Substitutions in a nanobody against a helix-turn-helix protein

The target is a helix-turn-helix domain-containing protein from Sphingomonadales.

Target sequence: MAQTATNQGLKEMQRKTLKVKEVAQALGISRTTIYKLISQGELQRIKLGASTLIAAESVDALLQRHAV

Starting nanobody, numbered sequentially along the chain: DVQLVESGGGLVQAGGSLGLSCAASGTTLRPLAAGWYRQAPGKQREMVATSFIFGSIKYADSAKGRFTISRDNAKNTVYLQMNSLKPEDTAVYYCNYLYNLGGLNLEGYWGQGTQVTVSS

Here is the predicted structure of the unmutated complex.
């Protein structure tokens, strides 16, 4: 389906999954540290076949915990 | 050093609108999150709205449908448009920017606050 939504509709179509590399780059950490955070329950992975993705809401939650 | 300058507060009648802004200076870093918090006298500071680096936005239940957060990354500025204001919205409003300073060294910076007073 072509994306023809308004700005309001685009806001509602937020990303739900992120690539590991994207998260690593944004947080300024290695992929190894990302997997450590996953193992600690700080980030939530989603397996899609051979690919590992990160639940965007788990990134937001991590960031929210540091917003002091 | 990162400096945040808030503006837009003031006195408004119930049902009115105010726009807040918060400009960050002293860095070229992109924030991981930018948002607004408020604190009324005798109450704990509470999140009002937060805009996250990957595009999601969270609002407090009290703000949903009335307040809109937005960002202008070119100006390093975050905005809060407040409509349908109620006396209960009276508070000092603070902006907060979260930066990655390197590794997992995440640092939050706060503005000095701007008073919003909503009279009946």
């Amino acid at each position: 389906m072509a994306q023809t939504a308004t700005n309001q509709g685009l806001k509602e179509m937020q990303r739900k999954t992120l690539k590991v590399k994207e998260v690593a780059q944004a947080l300024g950490i290695s992929r190894t540290t990302i997997y450590k955070l996953i193992s600690q329950g700080e980030l939530q992975r989603i397996k899609l076949g051979a690919s590992t993705l990160i639940a965007a809401e788990s990134v937001d939650a991590l960031l929210q915990r540091h917003a002091v | 050093d990162v400096q945040l300058v808030e503006s837009g507060g003031g006195l408004v009648q119930a049902g009115g609108s105010l726009g807040l802004s918060c400009a960050a200076s002293g860095t070229t870093l992109r924030p991981l999150a930018a948002g607004w918090y408020r604190q009324a006298p005798g109450k704990q500071r509470e999140m009002v709205a937060t805009s996250f680096i990957f595009g999601s936005i969270k609002y407090a239940d009290s703000a949903k449908g009335r307040f809109t957060i937005s960002r202008d990354n070119a100006k390093n500025t975050v905005y809060l448009q407040m409509n349908s204001l109620k006396p209960e919205d009276t508070a000092v409003y603070y902006c907060n920017y979260l930066y990655n300073l390197g590794g997992l060294n995440l640092e939050g910076y706060w503005g000095q606050g701007t008073q919003v007073t909503v009279s009946s």

All structures and binding effects described here are computed predictions rather than measurements.

What happens when the nanobody takes F54L and E107R together? Its F54, in CDR2, rests against target L18, A26 and V59, while its E107, in CDR3, has no steady partner.

Prediction: This variant is expected to be a much stronger binder and becomes the parent sequence. L54 keeps target L18 and V59 and trades A26 for A56. R107 makes no lasting contact, so a better fit of leucine is the likelier cause, though neither substitution is tested alone.

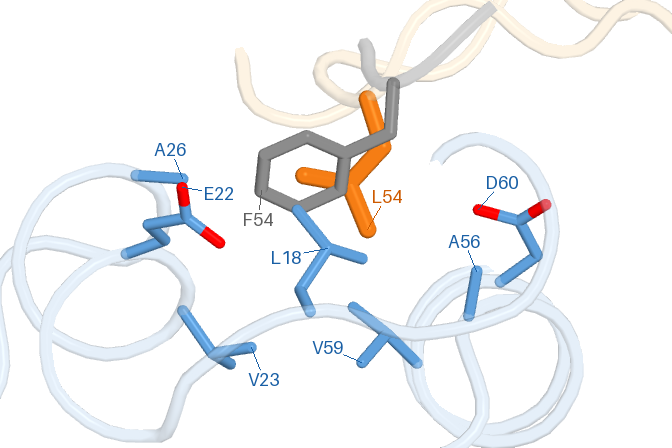
F54L near target L18, A26, A56 and V59, with the old side chain gray, the new one orange and target residues blue. These views use one predicted model apiece and draw its polar contacts as dashes; the text follows the consensus of the predictions, so the two can differ.

What do N100W and L104M do in CDR3? Binder N100 hydrogen-bonds to the backbone of target L27 and G28, and L104 touches target I29 and L37.

Prediction: A weaker binder is expected, and the parent sequence stays. W100 meets target L27, I29, L37 and L62, while M104 lies against target K36 and L37. The backbone bonds disappear, as do binder Y37's bond to target Q64 and binder F52's contact with target D60. The added hydrophobic contact may not repay these losses.

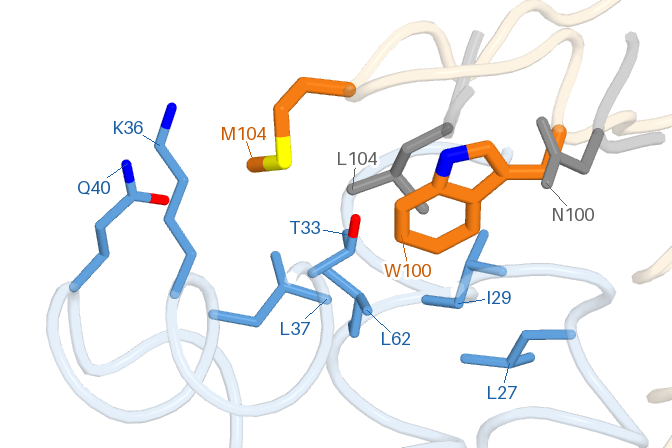
N100W and L104M among target L27, I29, K36, L37 and L62.

How does S56G fare, given that this CDR2 serine hydrogen-bonds to target D60?

Prediction: Expected binding is about the same, and the substitution is not kept. G56 only grazes D60, while binder T50 gains a hydrogen bond to target Q64. Either the serine's bond is worth little or the new one offsets it.

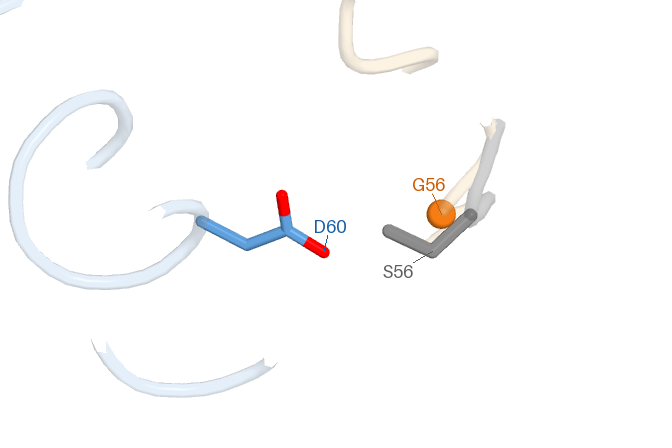
S56G beside target D60.

What follows from F52R with L54F? In CDR2, F52 lies across target D60, L63 and Q64, and L54 contacts target L18, A56 and V59.

Prediction: The pair is expected to make a much weaker binder and is dropped. The nanobody cannot be placed reliably on the target, so no contacts are available to explain the result or divide it between the substitutions.

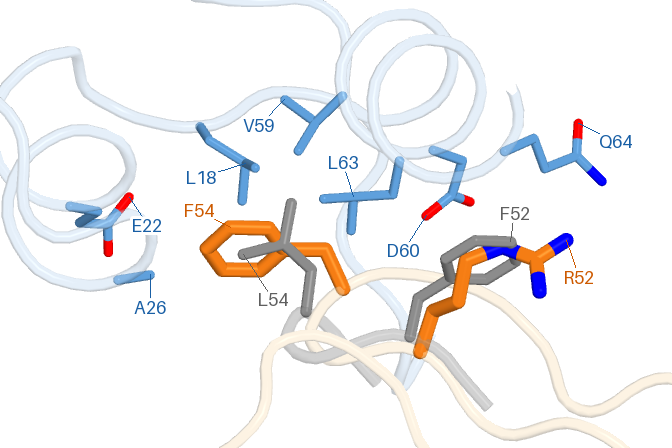
F52R and L54F with target L18, A26, V59, D60, L63 and Q64.

What about L104Y, at the CDR3 leucine that touches target I29 and L37?

Prediction: The variant is expected to be a stronger binder, and Y104 joins the parent sequence. It keeps both contacts and adds target T33, while binder T50 gains a hydrogen bond to target Q64. The broad ring probably covers this largely nonpolar patch more fully than leucine does.

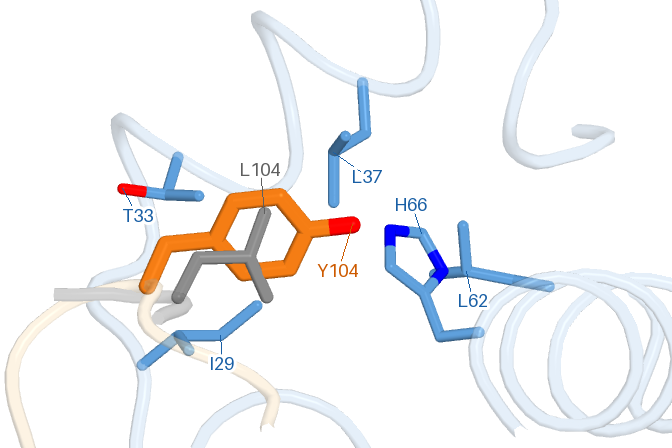
L104Y with target I29, T33, L37, L62 and H66.

How does the nanobody respond to L32I with F52R? Its L32, in CDR1, sits against target L27 and L63, and its F52 against target D60, L63 and Q64.

Prediction: A much weaker binder is expected, so neither is kept. I32 retains leucine's partners. R52 forms a salt bridge with target D60 and still touches L63, but leaves Q64, which also loses its hydrogen bonds from binder Y37 and T50. The charge pair may be a poor trade for the ring's packing, although I32 could share the blame.

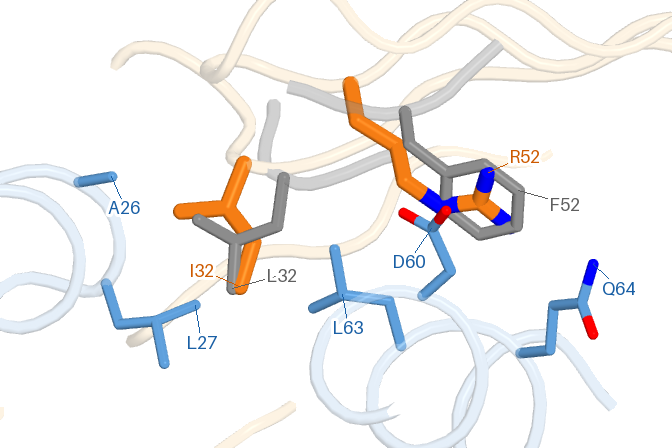
L32I and F52R near target L27, D60, L63 and Q64.

What if CDR2 carries T50M and L54S? T50 hydrogen-bonds to target Q64, and L54 nestles among target L18, A56 and V59.

Prediction: This variant is expected to be a far weaker binder and is set aside. M50 leans on target Q64, which now bonds to binder K58 instead of Y37 and T50. S54 hydrogen-bonds to target D60 but gives up leucine's hydrophobic contacts, plausibly the greater cost.

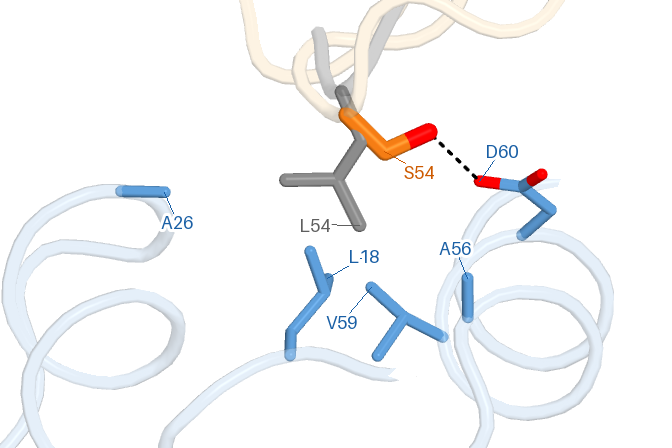
L54S with target L18, A56, V59 and D60.

What comes of two methionines, L32M and Y104M? Binder L32 contacts target L27 and L63, while Y104 covers target I29, T33 and L37.

Prediction: The expected result is a much weaker binder, leaving the parent sequence in place. M32 keeps the same partners, but M104 shifts to target L27, I29 and L62. Binder T50 and N100 lose their bonds to target Q64 and G28, respectively, and binder L98 leaves target H66. Losing the ring may unsettle CDR3, but the two effects cannot be separated.

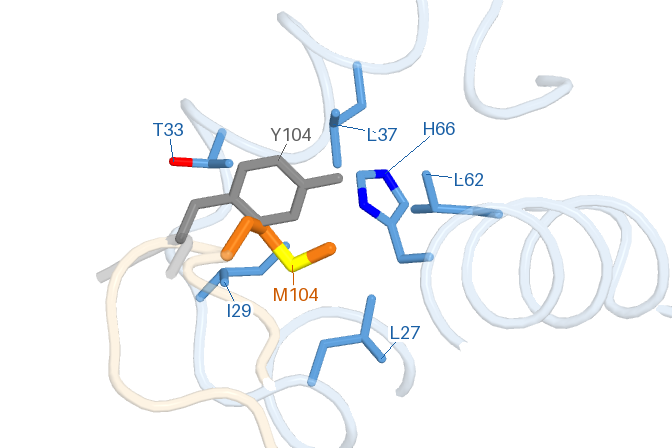
Y104M among target L27, I29, T33, L37 and L62.

What does F52I do on its own, replacing the binder ring that spans target D60, L63 and Q64?

Prediction: It is expected to give a much weaker binder, and F52 stays. I52 reaches target D60 and Q64 but misses L63. Binder Y37 loses its bond to Q64, and binder I53 and L54 move onto target A26, with L54 leaving A56. A shorter, branched side chain seems unable to cover this helix as the flat ring does.

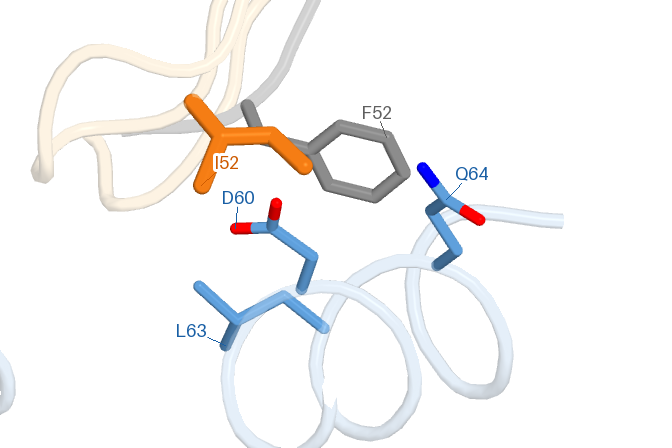
F52I facing target D60, L63 and Q64.

How about L32F, where the CDR1 leucine meets target L27 and L63?

Prediction: A far weaker binder is expected, and the parent sequence keeps L32. F32 touches the same two residues, yet binder L54 loses target A56 and binder N100 loses its bond to the target G28 backbone. The larger ring may nudge the neighboring loops out of position.

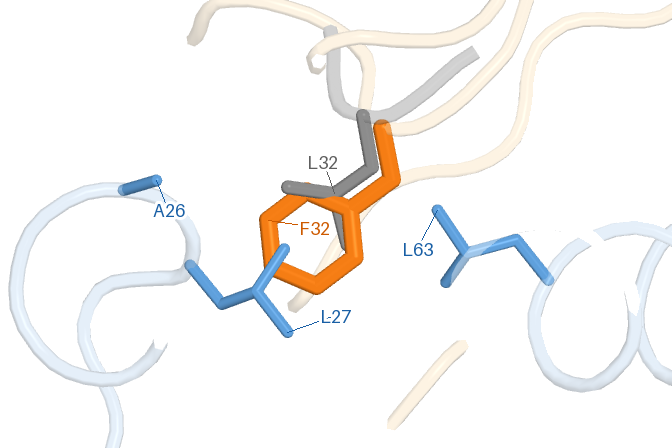
L32F next to target A26, L27 and L63.

What is the effect of G108P, at a CDR3 glycine with no consistent target contact?

Prediction: This variant is expected to be a stronger binder and becomes the parent sequence. P108 rests on target A67, and binder N96 gains a hydrogen bond to that residue's backbone, although binder L54 slips off target A56. Besides adding contact, proline may stiffen the loop in a shape that suits the target.

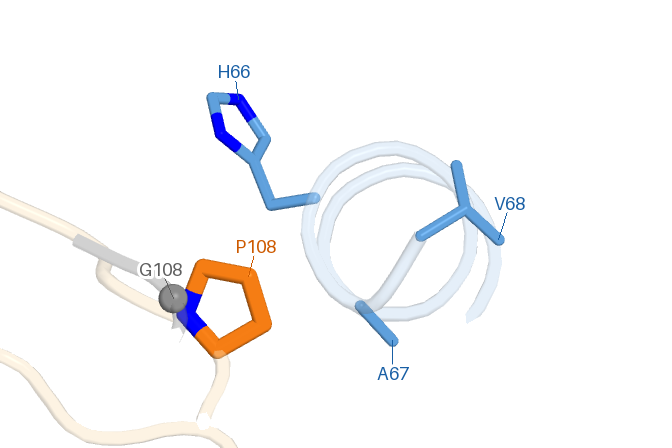
G108P beside target H66, A67 and V68.

Where do L32P and Y104L lead? Binder L32 touches target L27 and L63. Y104 lies over target I29, T33 and L37 and, in the current parent sequence, also hydrogen-bonds to target H66.

Prediction: Together they are expected to make a much weaker binder and are not carried forward. P32 keeps both partners, while L104 holds only target I29 and L37. Undoing the earlier tyrosine gain probably explains part of the drop, and proline may also strain CDR1.

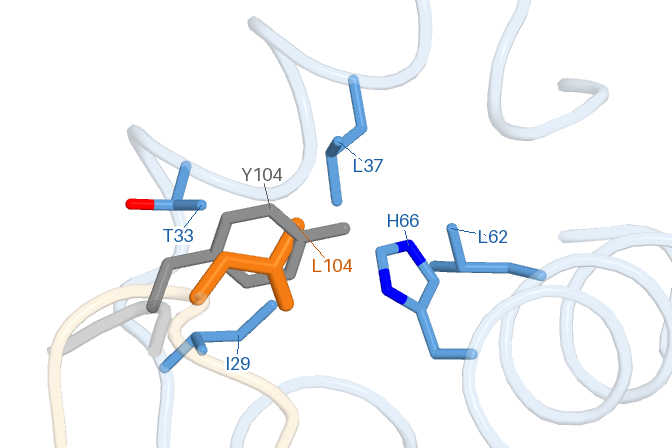
Y104L with target I29, T33, L37 and H66.

What happens with F52W, which enlarges the binder ring lying on target D60, L63 and Q64?

Prediction: The variant is expected to be a much weaker binder and is discarded. W52 keeps all three partners, but binder L54 leaves target L18 and V59 for A26, and binder T50 loses its bond to target Q64. The extra bulk appears to displace the rest of CDR2.

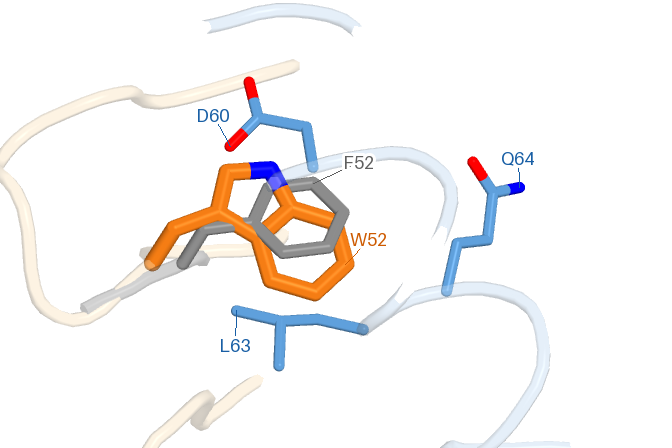
F52W against target D60, L63 and Q64.

How does Y104F compare? The binder's tyrosine covers target I29, T33 and L37 and hydrogen-bonds to target H66.

Prediction: An equally good binder, or nearly so, is expected, and Y104 is retained. F104 cannot make the side-chain hydrogen bond but contacts target I29, T33, L37, L62 and H66. This suggests that the ring matters more than the hydroxyl.

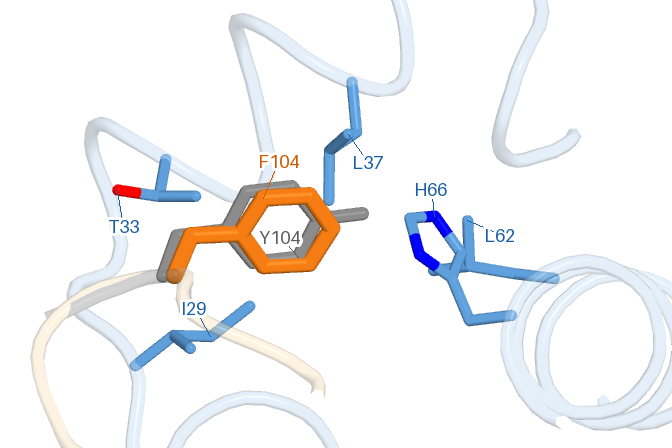
Y104F among target I29, T33, L37, L62 and H66.

What does G103A change, at a CDR3 glycine that only brushes target G28 and I29?

Prediction: Little change in binding is expected, so glycine stays. A103 is just as marginal to the interface, and its methyl group apparently finds little to grip or collide with.

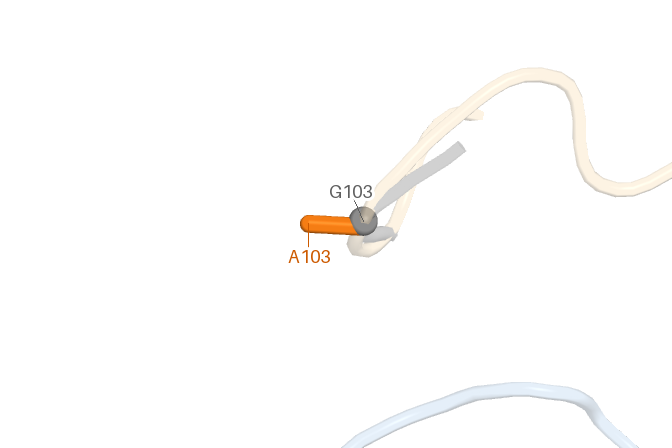
G103A, with no target residue near enough to be drawn.

What about L98I with Y104W? In CDR3, L98 contacts target L63 and H66, while Y104 contacts target I29, T33 and L37 and bonds to H66.

Prediction: This variant is expected to be a weaker binder and is not adopted. I98 trades target L63 for A67. W104 adds target L27 and L62 but loses the H66 bond. Binder T50 and N96 also lose their hydrogen bonds, and binder Y37 leaves target V68. Either substitution could be shifting the nanobody against the target's last helix.

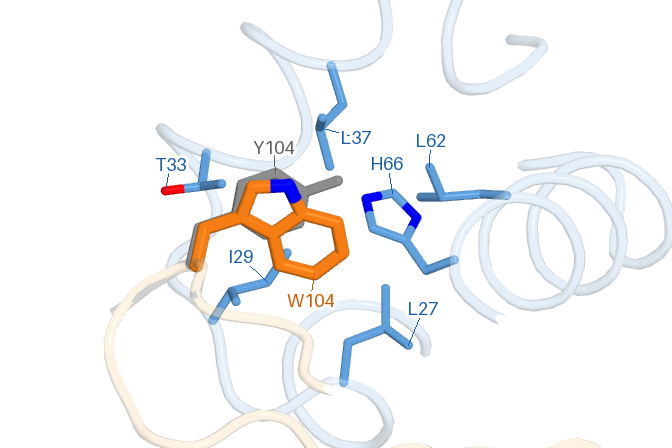
Y104W with target L27, I29, T33, L37, L62 and H66.

What results from T50L, at the CDR2 threonine that hydrogen-bonds to target Q64?

Prediction: Binding is expected to stay roughly level, and the parent sequence is unchanged. L50 rests against Q64, and binder K58 now touches and bonds to that glutamine, while binder Y37 loses target Q64 and V68. The gains and losses seem to cancel.

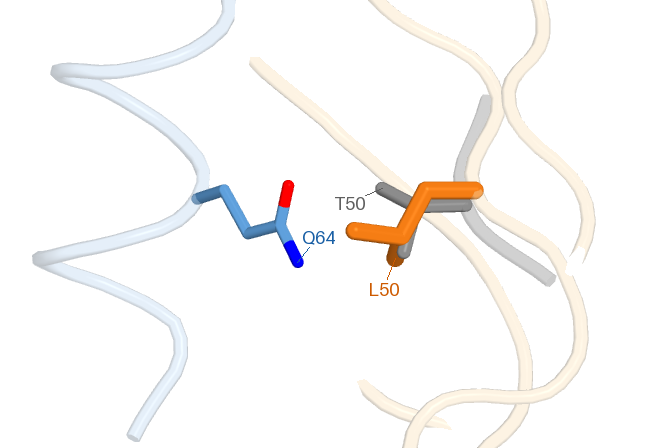
T50L beside target Q64.

How does N96V turn out? This CDR3 asparagine touches target A67 and hydrogen-bonds to its backbone.

Prediction: The variant is expected to be a comparable binder and is not taken up. V96 has no stable target contact, but binder Y37 leaves target V68 and bonds to the A67 backbone, which may compensate.

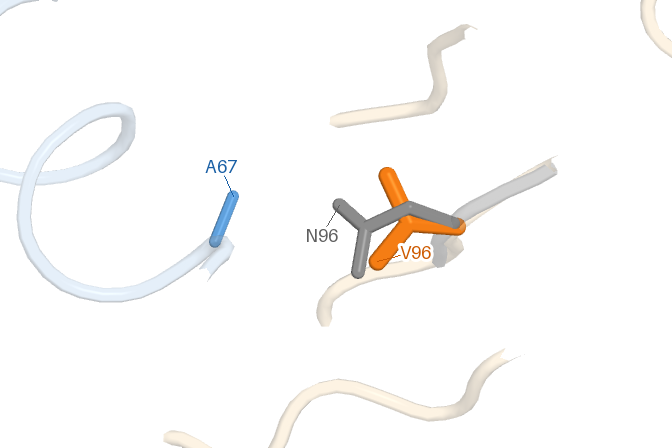
N96V near target A67.

What does L54S do by itself, replacing the binder leucine that sits against target L18 and V59?

Prediction: A weaker binder is expected, so L54 remains. S54 again hydrogen-bonds to target D60 and loses the nonpolar contacts. A polar bond that competes with water probably cannot make up for uncovering this hydrophobic patch.

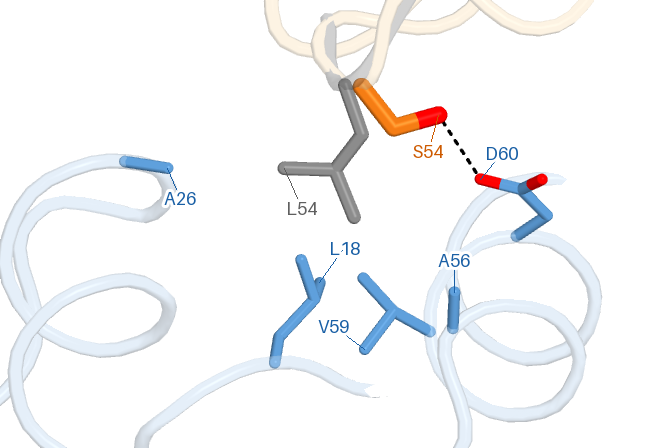
L54S near target L18, V59 and D60.

The best design overall carries F54L, L104Y, E107R and G108P. Its interface is modelled with confidence, and it is expected to be a much stronger binder than the starting nanobody.

Final sequence: DVQLVESGGGLVQAGGSLGLSCAASGTTLRPLAAGWYRQAPGKQREMVATSFILGSIKYADSAKGRFTISRDNAKNTVYLQMNSLKPEDTAVYYCNYLYNLGGYNLRPYWGQGTQVTVSS

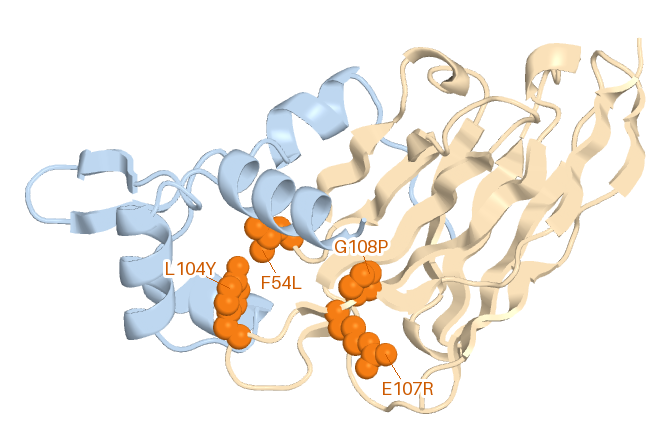
The whole final complex, with the target pale blue, the binder pale orange and side chains that differ from the start as orange spheres.

The predictions favor a binder that covers this target's hydrophobic patches with closely sized side chains. In the nanobody, that means phenylalanine at 52 across target D60, L63 and Q64, leucine at 54 against target L18 and V59, and leucine at 32 against target L27 and L63. In CDR3 they favor tyrosine or phenylalanine at 104 over target I29, T33 and L37, and proline at 108 beside target A67. Binder L98 and the backbone-bonding N100 look worth keeping, though each is changed only as part of a pair.

The hydrogen bonds from binder positions 50, 56 and 96 can each be given up with little predicted effect, perhaps because others form in their place. The predictions argue against a larger ring or a shorter branched side chain at 52, phenylalanine at 32 and serine at 54, and both variants with arginine at 52 fare poorly. In no variant does a new polar bond to target D60 make up, in predicted binding, for the packing lost alongside it.